# Fitting a nanobody to a DUF7668 domain

A surface that mixes charged and hydrophobic side chains poses a double problem: a binder must cover the hydrophobic parts while giving every buried polar group a partner in place of water. The site considered here, on a DUF7668 domain-containing protein from Myxococcota, sets several carboxylates and an arginine among leucines and valine.

Target sequence: MDVKLMGQVRRLIEDLAAGRYAAIAADGRAGRLTEAELRTAVEQYGRTLVPMPSDGERLVAIHEQTSQPDAVTLDVPLWTREEGRSDLTLSVTAIKQGEAYTVEVDDLHVL

Starting nanobody: QVQLQESGGGSVQPGGSLTLSCAASGYTFSRYSMGWFRQAPGKENEGVAAISHNGRYTTYADSVKGRFTISRDNAKDTVYLRMNSLKPEDTAIYYCASQLLYLGFGGNPDYWGQGTQVTVSS

In silico complex, binder last:
């Protein structure tokens, strides 16, 4: 995993765990969701999100998109205070722009 | 006005096939996951199949795995349930449902259809 990409994923999770939905939406990381939709999705799950632990990066799954060569899809497991590793998984689209990545939420799903 | 309109229900003999359709209108269908649920007389509503907004994820109830296939056509705002090898226990009213996020059979769908009857009997 590219260190810069993982850094963007961790920052997104930290903002979600801190409830900074407005910041996520304002800088384009909410993807197809509005701020309100993102807030509702996280809050309806009813657990307390925490940052990804240091060894959690090994659980991130990467899928290439054949229709968009600069983009990948990530399945990012989430952690909660109540569960540890949660059944809740964040789907992320990452787009490479030069040496940087932009990340955005695509979906939240439960296994 | 959001509408989900199921069609394709009917009566078939055991081992038969049906394809249900659910036509969506009044909202941006391609932003939503879709699910099929069913309710038999005297039974609780149960999830049958679900599909994410872009089709990447699908979920099936154990009782229908290998027999039923969910698919969607976002250009036609329609979700489908192809049902093969039908059994008497598949007899139910089938409902399509729409939910912003893909939560499988969990969550609380935003919109529901009116239902279509499927009857499997000799």
């Amino acid at each position: 995993m590219d260190v810069k990409l993982m850094g963007q994923v961790r920052r997104l999770i930290e903002d979600l765990a801190a409830g900074r939905y407005a910041a996520i939406a304002a800088d384009g990381r909410a993807g197809r969701l509005t701020e309100a939709e993102l807030r509702t999705a996280v809050e309806q799950y009813g657990r307390t999100l925490v940052p990804m632990p240091s060894d959690g990066e090994r659980l991130v799954a990467i899928h290439e998109q054949t229709s968009q060569p600069d983009a990948v899809t990530l399945d990012v497991p989430l952690w909660t205070r109540e569960e540890g590793r949660s059944d809740l998984t964040l789907s992320v689209t990452a787009i490479k722009q030069g040496e940087a990545y932009t990340v955005e939420v695509d979906d939240l799903h439960v296994l | 006005q959001v509408q989900l309109q199921e069609s394709g229900g009917g009566s078939v003999q055991p081992g038969g096939s049906l394809t249900l359709s659910c036509a969506a209108s009044g909202y941006t269908f391609s932003r939503y996951s879709m699910g099929w649920f069913r309710q038999a007389p005297g039974k609780e509503n149960e999830g049958v199949a679900a599909i994410s907004h872009n089709g990447r994820y699908t979920t099936y109830a154990d009782s229908v795995k290998g027999r039923f296939t969910i698919s969607r056509d976002n250009a036609k705002d329609t979700v489908y349930l192809r049902m093969n090898s039908l059994k008497p226990e598949d007899t139910a009213i089938y409902y399509c449902a729409s939910q912003l996020l893909y939560l499988g059979f969990g969550g609380n769908p935003d919109y529901w259809g009116q239902g279509t009857q499927v009857t499997v009997s000799s």

All structures and outcomes below are computed from a structural model, so they are plausible predictions that no measurement has confirmed.

At the start, binder Arg31 in CDR1 engages target Arg32 and Glu37. In CDR2, His53, Arg56 and Tyr57 meet aspartates on the target's strands. In CDR3, Leu100 and Leu101 lie against target Leu33, and Tyr102 against target His109. Each round alters the working design, meaning the best so far, and is compared with it.

## Round 1: arginine 31 to asparagine, leucine 101 to valine

Predicted affinity falls with these two substitutions. Binder Arg31 forms hydrogen bonds with target Arg32 and a salt bridge with Glu37, while binder Leu101 rests on target Leu33 and Ala41. Asparagine lacks the charge and valine the reach, so either could be responsible. The variant has no reliably modelled position on the target.

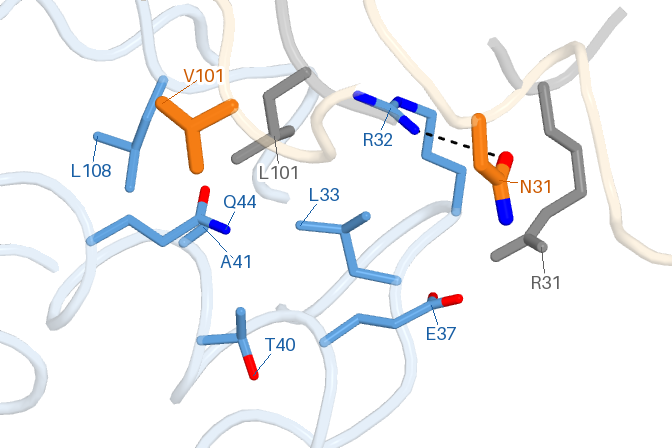
Binder arginine 31 to asparagine and leucine 101 to valine, with old side chains gray, new ones orange, and target residues including Arg32, Leu33, Glu37 and Ala41 blue. These views use one predicted model apiece and draw its polar contacts as dashes; the text counts only contacts that most of the models share.

## Round 2: serine 52 to phenylalanine, leucine 103 to methionine

This pair underperforms in silico. Binder Ser52 only grazes target Asp107, as binder Leu103 does target Leu108, His109 and Val110. A ring may be too bulky at position 52, but the new contacts are uncertain and the two effects cannot be separated.

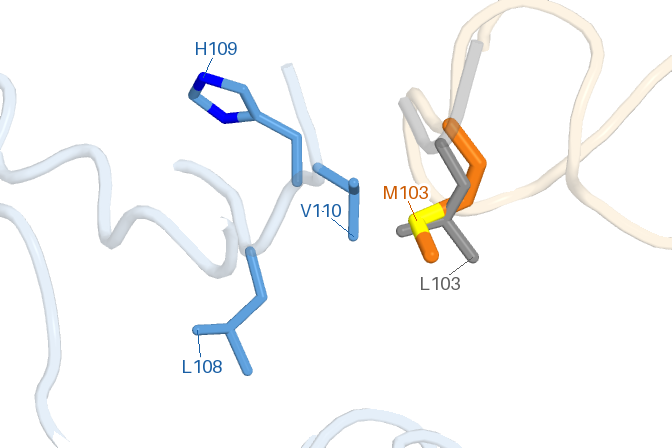
Binder leucine 103 to methionine, beside target Leu108, His109 and Val110.

## Round 3: histidine 53 to asparagine

Asparagine brings a predicted loss. Binder His53 hydrogen-bonds to target Arg32 and Asp106 and lies against that arginine. The variant cannot be placed with confidence, but a smaller amide plausibly fails to span both partners.

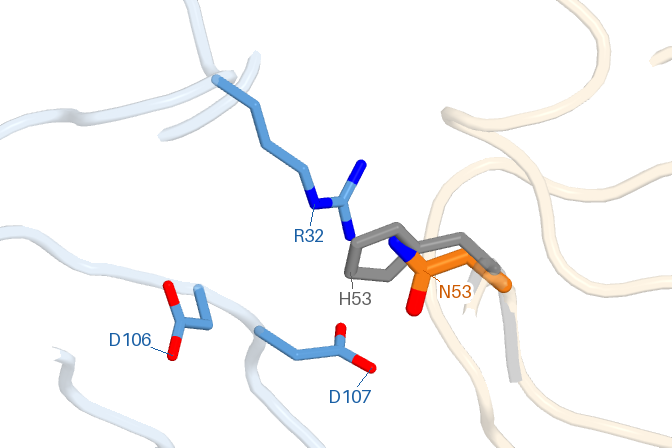
Binder histidine 53 to asparagine, with target Arg32, Asp106 and Asp107.

## Round 4: leucine 101 to phenylalanine

The phenylalanine variant ranks lower. It keeps the hydrophobic character that leucine presents to target Leu33 and Ala41, which suggests that size or shape also matters. Where the ring settles is unresolved.

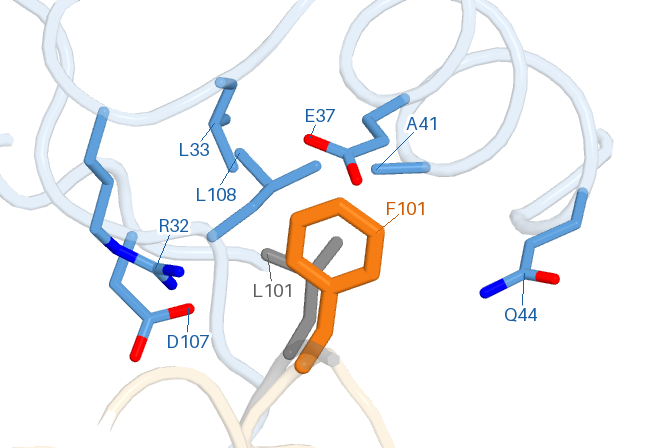
Binder leucine 101 to phenylalanine, near target Leu33, Glu37 and Ala41.

## Round 5: leucine 101 to glutamine

With glutamine, the predicted effect is negative, and no dependable structure emerges. Although close to leucine in size, its polar side chain is probably a poor partner for target Leu33 and Ala41.

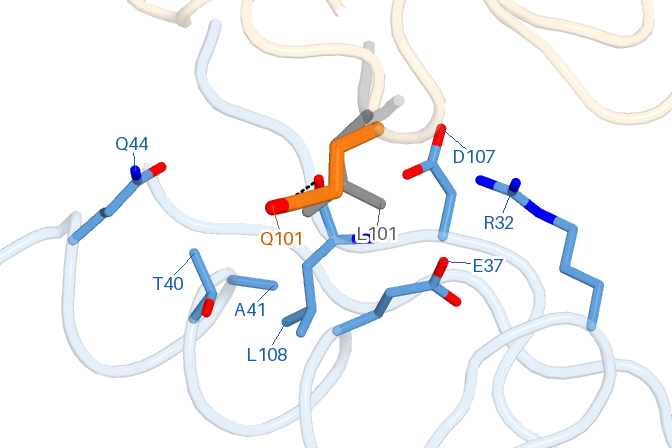
Binder leucine 101 to glutamine, near target Glu37, Ala41 and Gln44.

## Round 6: leucine 101 to lysine

Lysine underperforms in silico. Its contacts are uncertain, but taking leucine's place against target Leu33 and Ala41 would mean stripping water from a charge, a cost that nearby carboxylates may not repay.

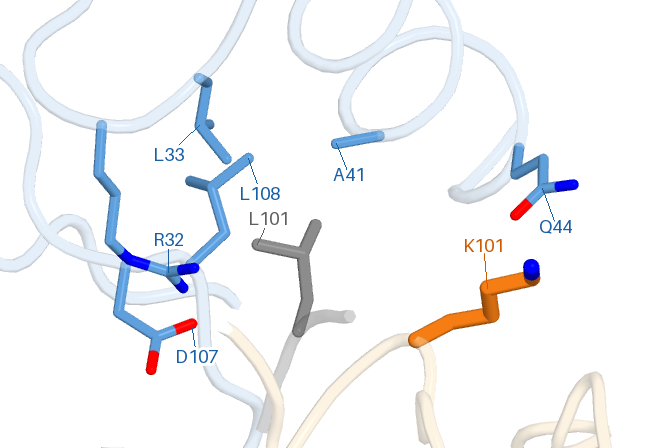
Binder leucine 101 to lysine, overlaid on the earlier design's pose, with target Leu33, Ala41 and Asp107.

## Round 7: glycine 106 to arginine

Predicted affinity rises with arginine, and this variant becomes the working design. Binder Gly106 has no lasting contact, whereas Arg106 forms a salt bridge with target Asp87 and leans on Val110. These contacts may help, but replacing a flexible glycine could also steady CDR3.

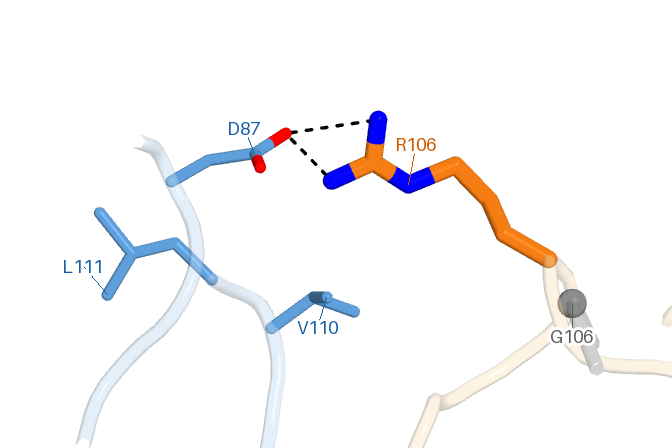
Binder glycine 106 to arginine, with target Asp87, Val110 and Leu111.

## Round 8: leucine 101 to phenylalanine

In the new working design, phenylalanine gives a large predicted loss. Leucine's contacts with target Leu33 and Ala41 again give way to an uncertain arrangement, consistent with a ring that fits poorly in either background.

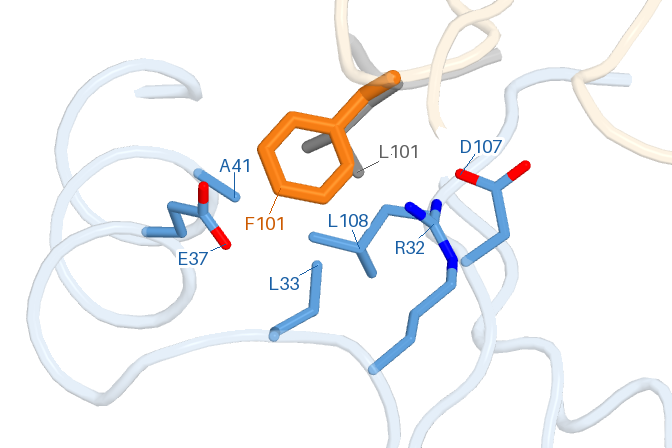
Binder leucine 101 to phenylalanine, beside target Leu33, Ala41 and Leu108.

## Round 9: histidine 53 to arginine

Predicted affinity falls sharply with arginine here. Histidine links target Arg32 and Asp106, which carry opposite charges. A long cation might suit the aspartate yet repel the arginine, though the model offers no trustworthy geometry to check this.

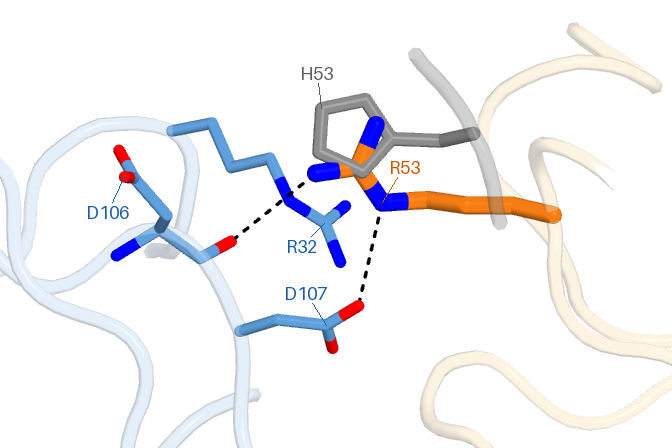
Binder histidine 53 to arginine, with target Arg32, Asp106 and Asp107.

## Round 10: asparagine 54 to arginine

This substitution ranks lower. Binder Asn54 just brushes target Asp106, and arginine yields no credible bound arrangement. A nearby opposite charge does not guarantee a useful salt bridge, and the contacts leave this loss unexplained.

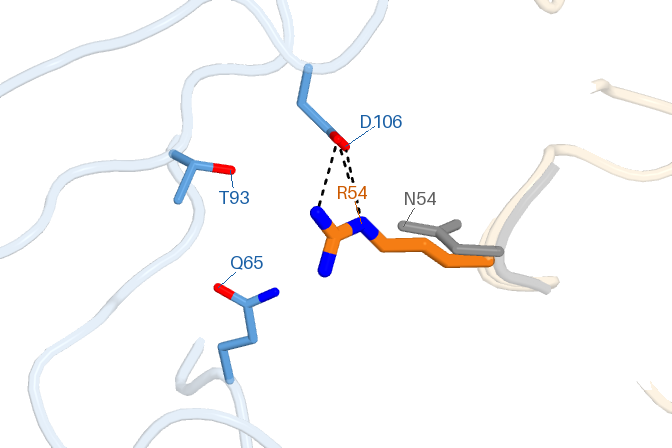
Binder asparagine 54 to arginine, near target Gln65, Thr93 and Asp106.

## Round 11: tyrosine 57 to lysine, leucine 101 to tryptophan

The predicted effect of the pair is strongly negative. Binder Tyr57 hydrogen-bonds to target Asp75 and Ser91 and packs against both, as well as His109. Lysine is unlikely to mimic both ring and hydroxyl, while tryptophan may crowd target Leu33 and Ala41. The complex is poorly defined, and neither substitution can be singled out.

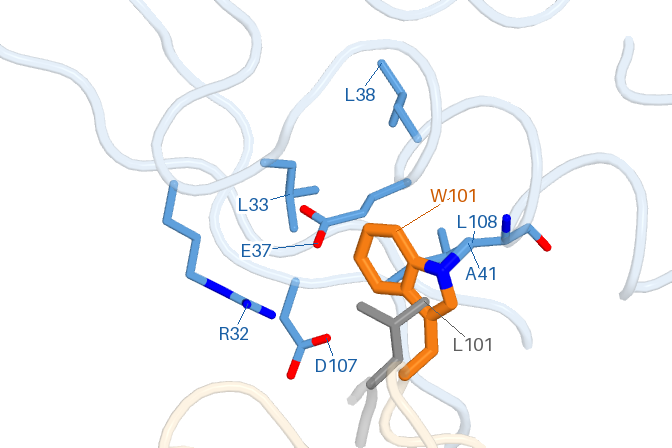
Binder leucine 101 to tryptophan, near target Leu33, Leu38 and Ala41.

## Round 12: histidine 53 to glutamine

Glutamine ranks far lower, and its placement is unreliable. Its amide can donate and accept hydrogen bonds, so that ability alone seems insufficient. Together with asparagine and arginine, it suggests that target Arg32 and Asp106 favor the geometry of histidine's ring.

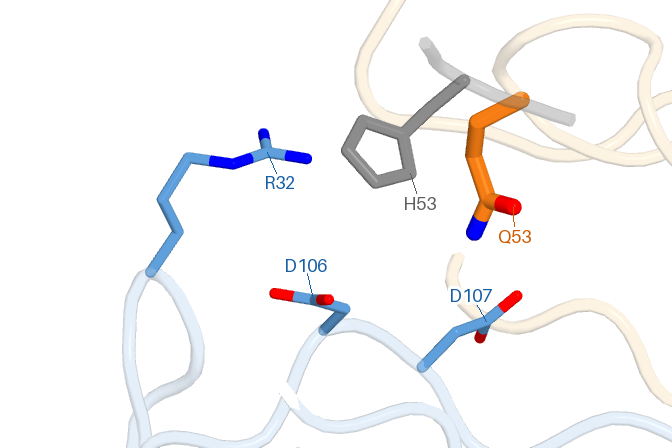
Binder histidine 53 to glutamine, with target Arg32, Asp106 and Asp107.

## Round 13: serine 52 to tyrosine

Tyrosine produces a predicted loss. Serine makes only glancing contact with target Asp107, and the ring's contacts cannot be established. As in round 2, limited room is a reasonable inference.

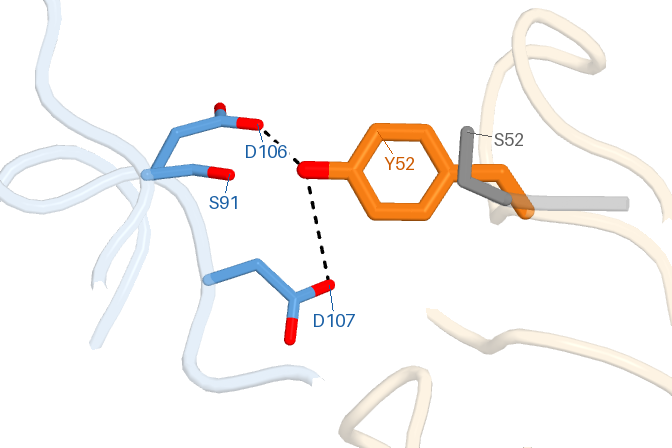
Binder serine 52 to tyrosine, near target Ser91, Asp106 and Asp107.

## Round 14: arginine 106 to threonine

Predicted affinity is essentially unchanged with threonine, so the working design keeps Arg106. Threonine gives up the salt bridge to target Asp87 and the packing against Val110 at no evident cost. The gain in round 7 may therefore owe more to removing glycine than to those contacts.

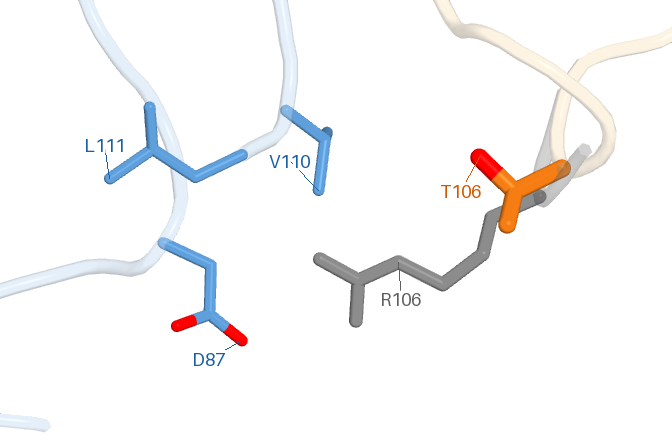
Binder arginine 106 to threonine, with target Asp87, Val110 and Leu111.

## Round 15: serine 33 to alanine, tyrosine 102 to isoleucine

Together these give a large predicted gain, and both enter the working design. Binder residue 33 has no persistent target contact in either form. Binder Ile102 keeps tyrosine's backbone hydrogen bond with target Val110, but loses the one to Asp107 and the packing against His109.

Elsewhere, binder Tyr57 and Thr59 now meet target Leu111, and binder His53 meets target Asp107. Binder Leu101 leaves target Ala41, and binder Arg106 leaves target Val110. The loops appear to resettle, perhaps into a better overall fit, but the credit cannot be divided between the substitutions.

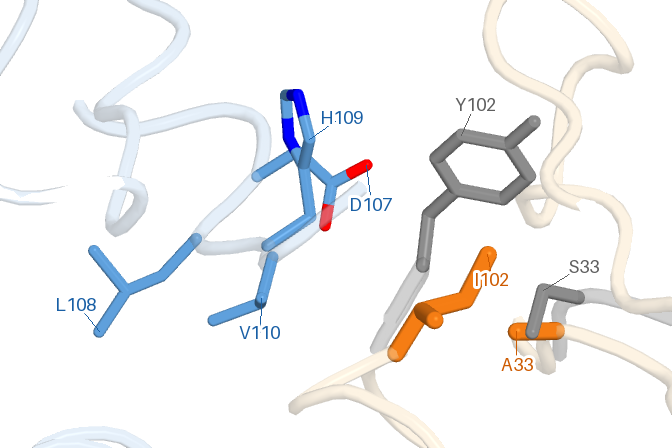
Binder tyrosine 102 to isoleucine and serine 33 to alanine, with target Asp107, Leu108, His109 and Val110.

## Round 16: glutamine 99 to methionine

Methionine outperforms the working design by a wide margin in silico and is carried forward. Neither residue holds a contact with the target. Binder His53 even loses its packing against target Asp107, and binder Arg56 its salt bridge to target Asp75. The contacts do not explain the gain; methionine may improve packing within the nanobody at the base of CDR3.

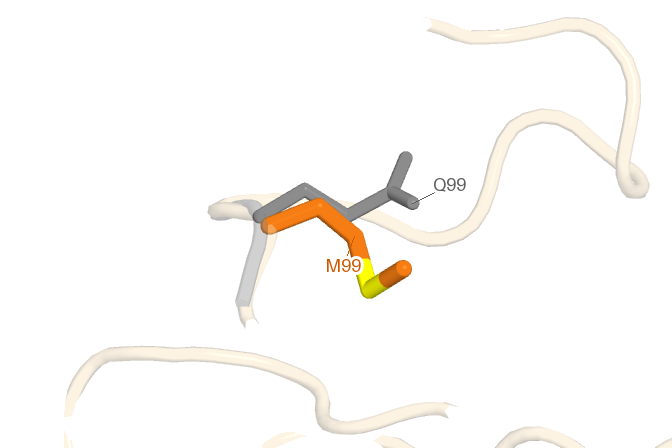
Binder glutamine 99 to methionine, with no target residue near enough to draw.

## Round 17: arginine 56 to tyrosine

The predicted effect of tyrosine is about neutral, and Arg56 stays. Arginine hydrogen-bonds to target Thr73 and rests against it, while tyrosine finds no regular partner, so that contact seems to contribute little.

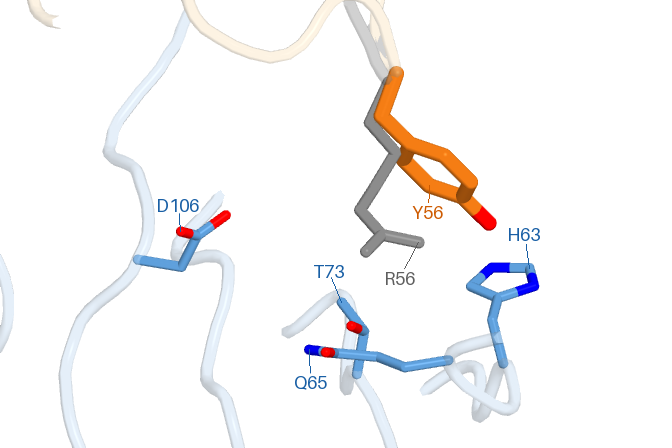
Binder arginine 56 to tyrosine, near target His63, Gln65 and Thr73.

## Round 18: threonine 59 to isoleucine

Isoleucine ranks lower, so Thr59 is retained. Both side chains touch target Leu111, and the contacts do not account for the difference. Threonine's smaller size or its hydroxyl may suit the surroundings better.

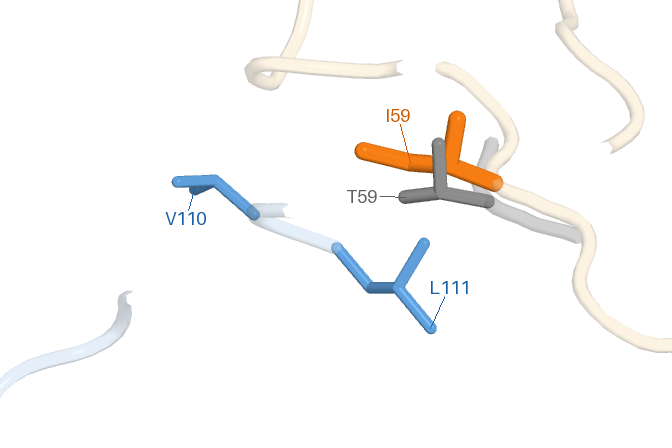
Binder threonine 59 to isoleucine, beside target Val110 and Leu111.

## The resulting design

The best design carries serine 33 to alanine, glutamine 99 to methionine, tyrosine 102 to isoleucine and glycine 106 to arginine. It ranks far higher than the start, and its interface is predicted with confidence.

Final sequence: QVQLQESGGGSVQPGGSLTLSCAASGYTFSRYAMGWFRQAPGKENEGVAAISHNGRYTTYADSVKGRFTISRDNAKDTVYLRMNSLKPEDTAIYYCASMLLILGFRGNPDYWGQGTQVTVSS

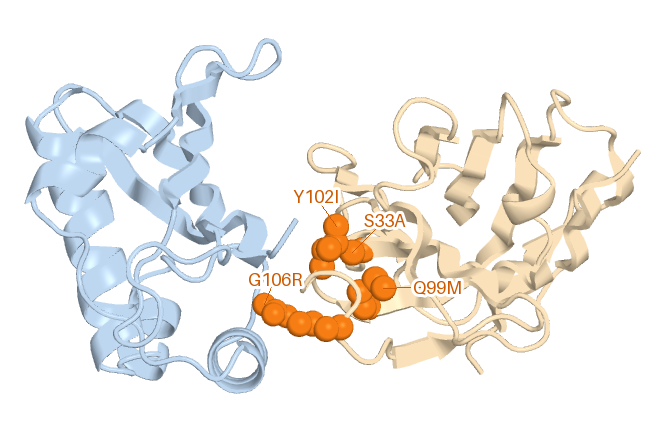
The whole final complex, with the target pale blue, the binder pale orange and side chains that differ from the start as orange spheres.

## What this target wants from a binder

The predictions favor closely matched polar contacts: binder His53 between target Arg32 and Asp106, binder Asn54 bonded to that aspartate, and binder Arg31 paired with target Glu37. Binder Tyr57 bonds to target Asp75 and Ser91 while covering His109 and Leu111. Support for Arg31 and Tyr57 is less direct, since each is replaced only alongside another residue.

In CDR3, binder Ile102 and Gly104 form backbone hydrogen bonds with target Val110, while binder Leu100 and Leu103 lie against target Glu37 and His109, respectively. Binder Thr59 and Ile102 both pack against target Leu111. The predictions also favor binder Met99, and Ala33 in combination with Ile102, although neither the methionine nor the alanine steadily touches the target. Leucine is the preferred residue tried at binder position 101, even though it is not among the final contacts.

In the binder, the predictions disfavor replacing His53, aromatic rings at 52 or 101, polar or charged side chains at 101, arginine at 54 and isoleucine at 59. Positions 56 and 106 each tolerate a neutral replacement for arginine, which suggests that fit and loop shape matter more to predicted affinity than added positive charge.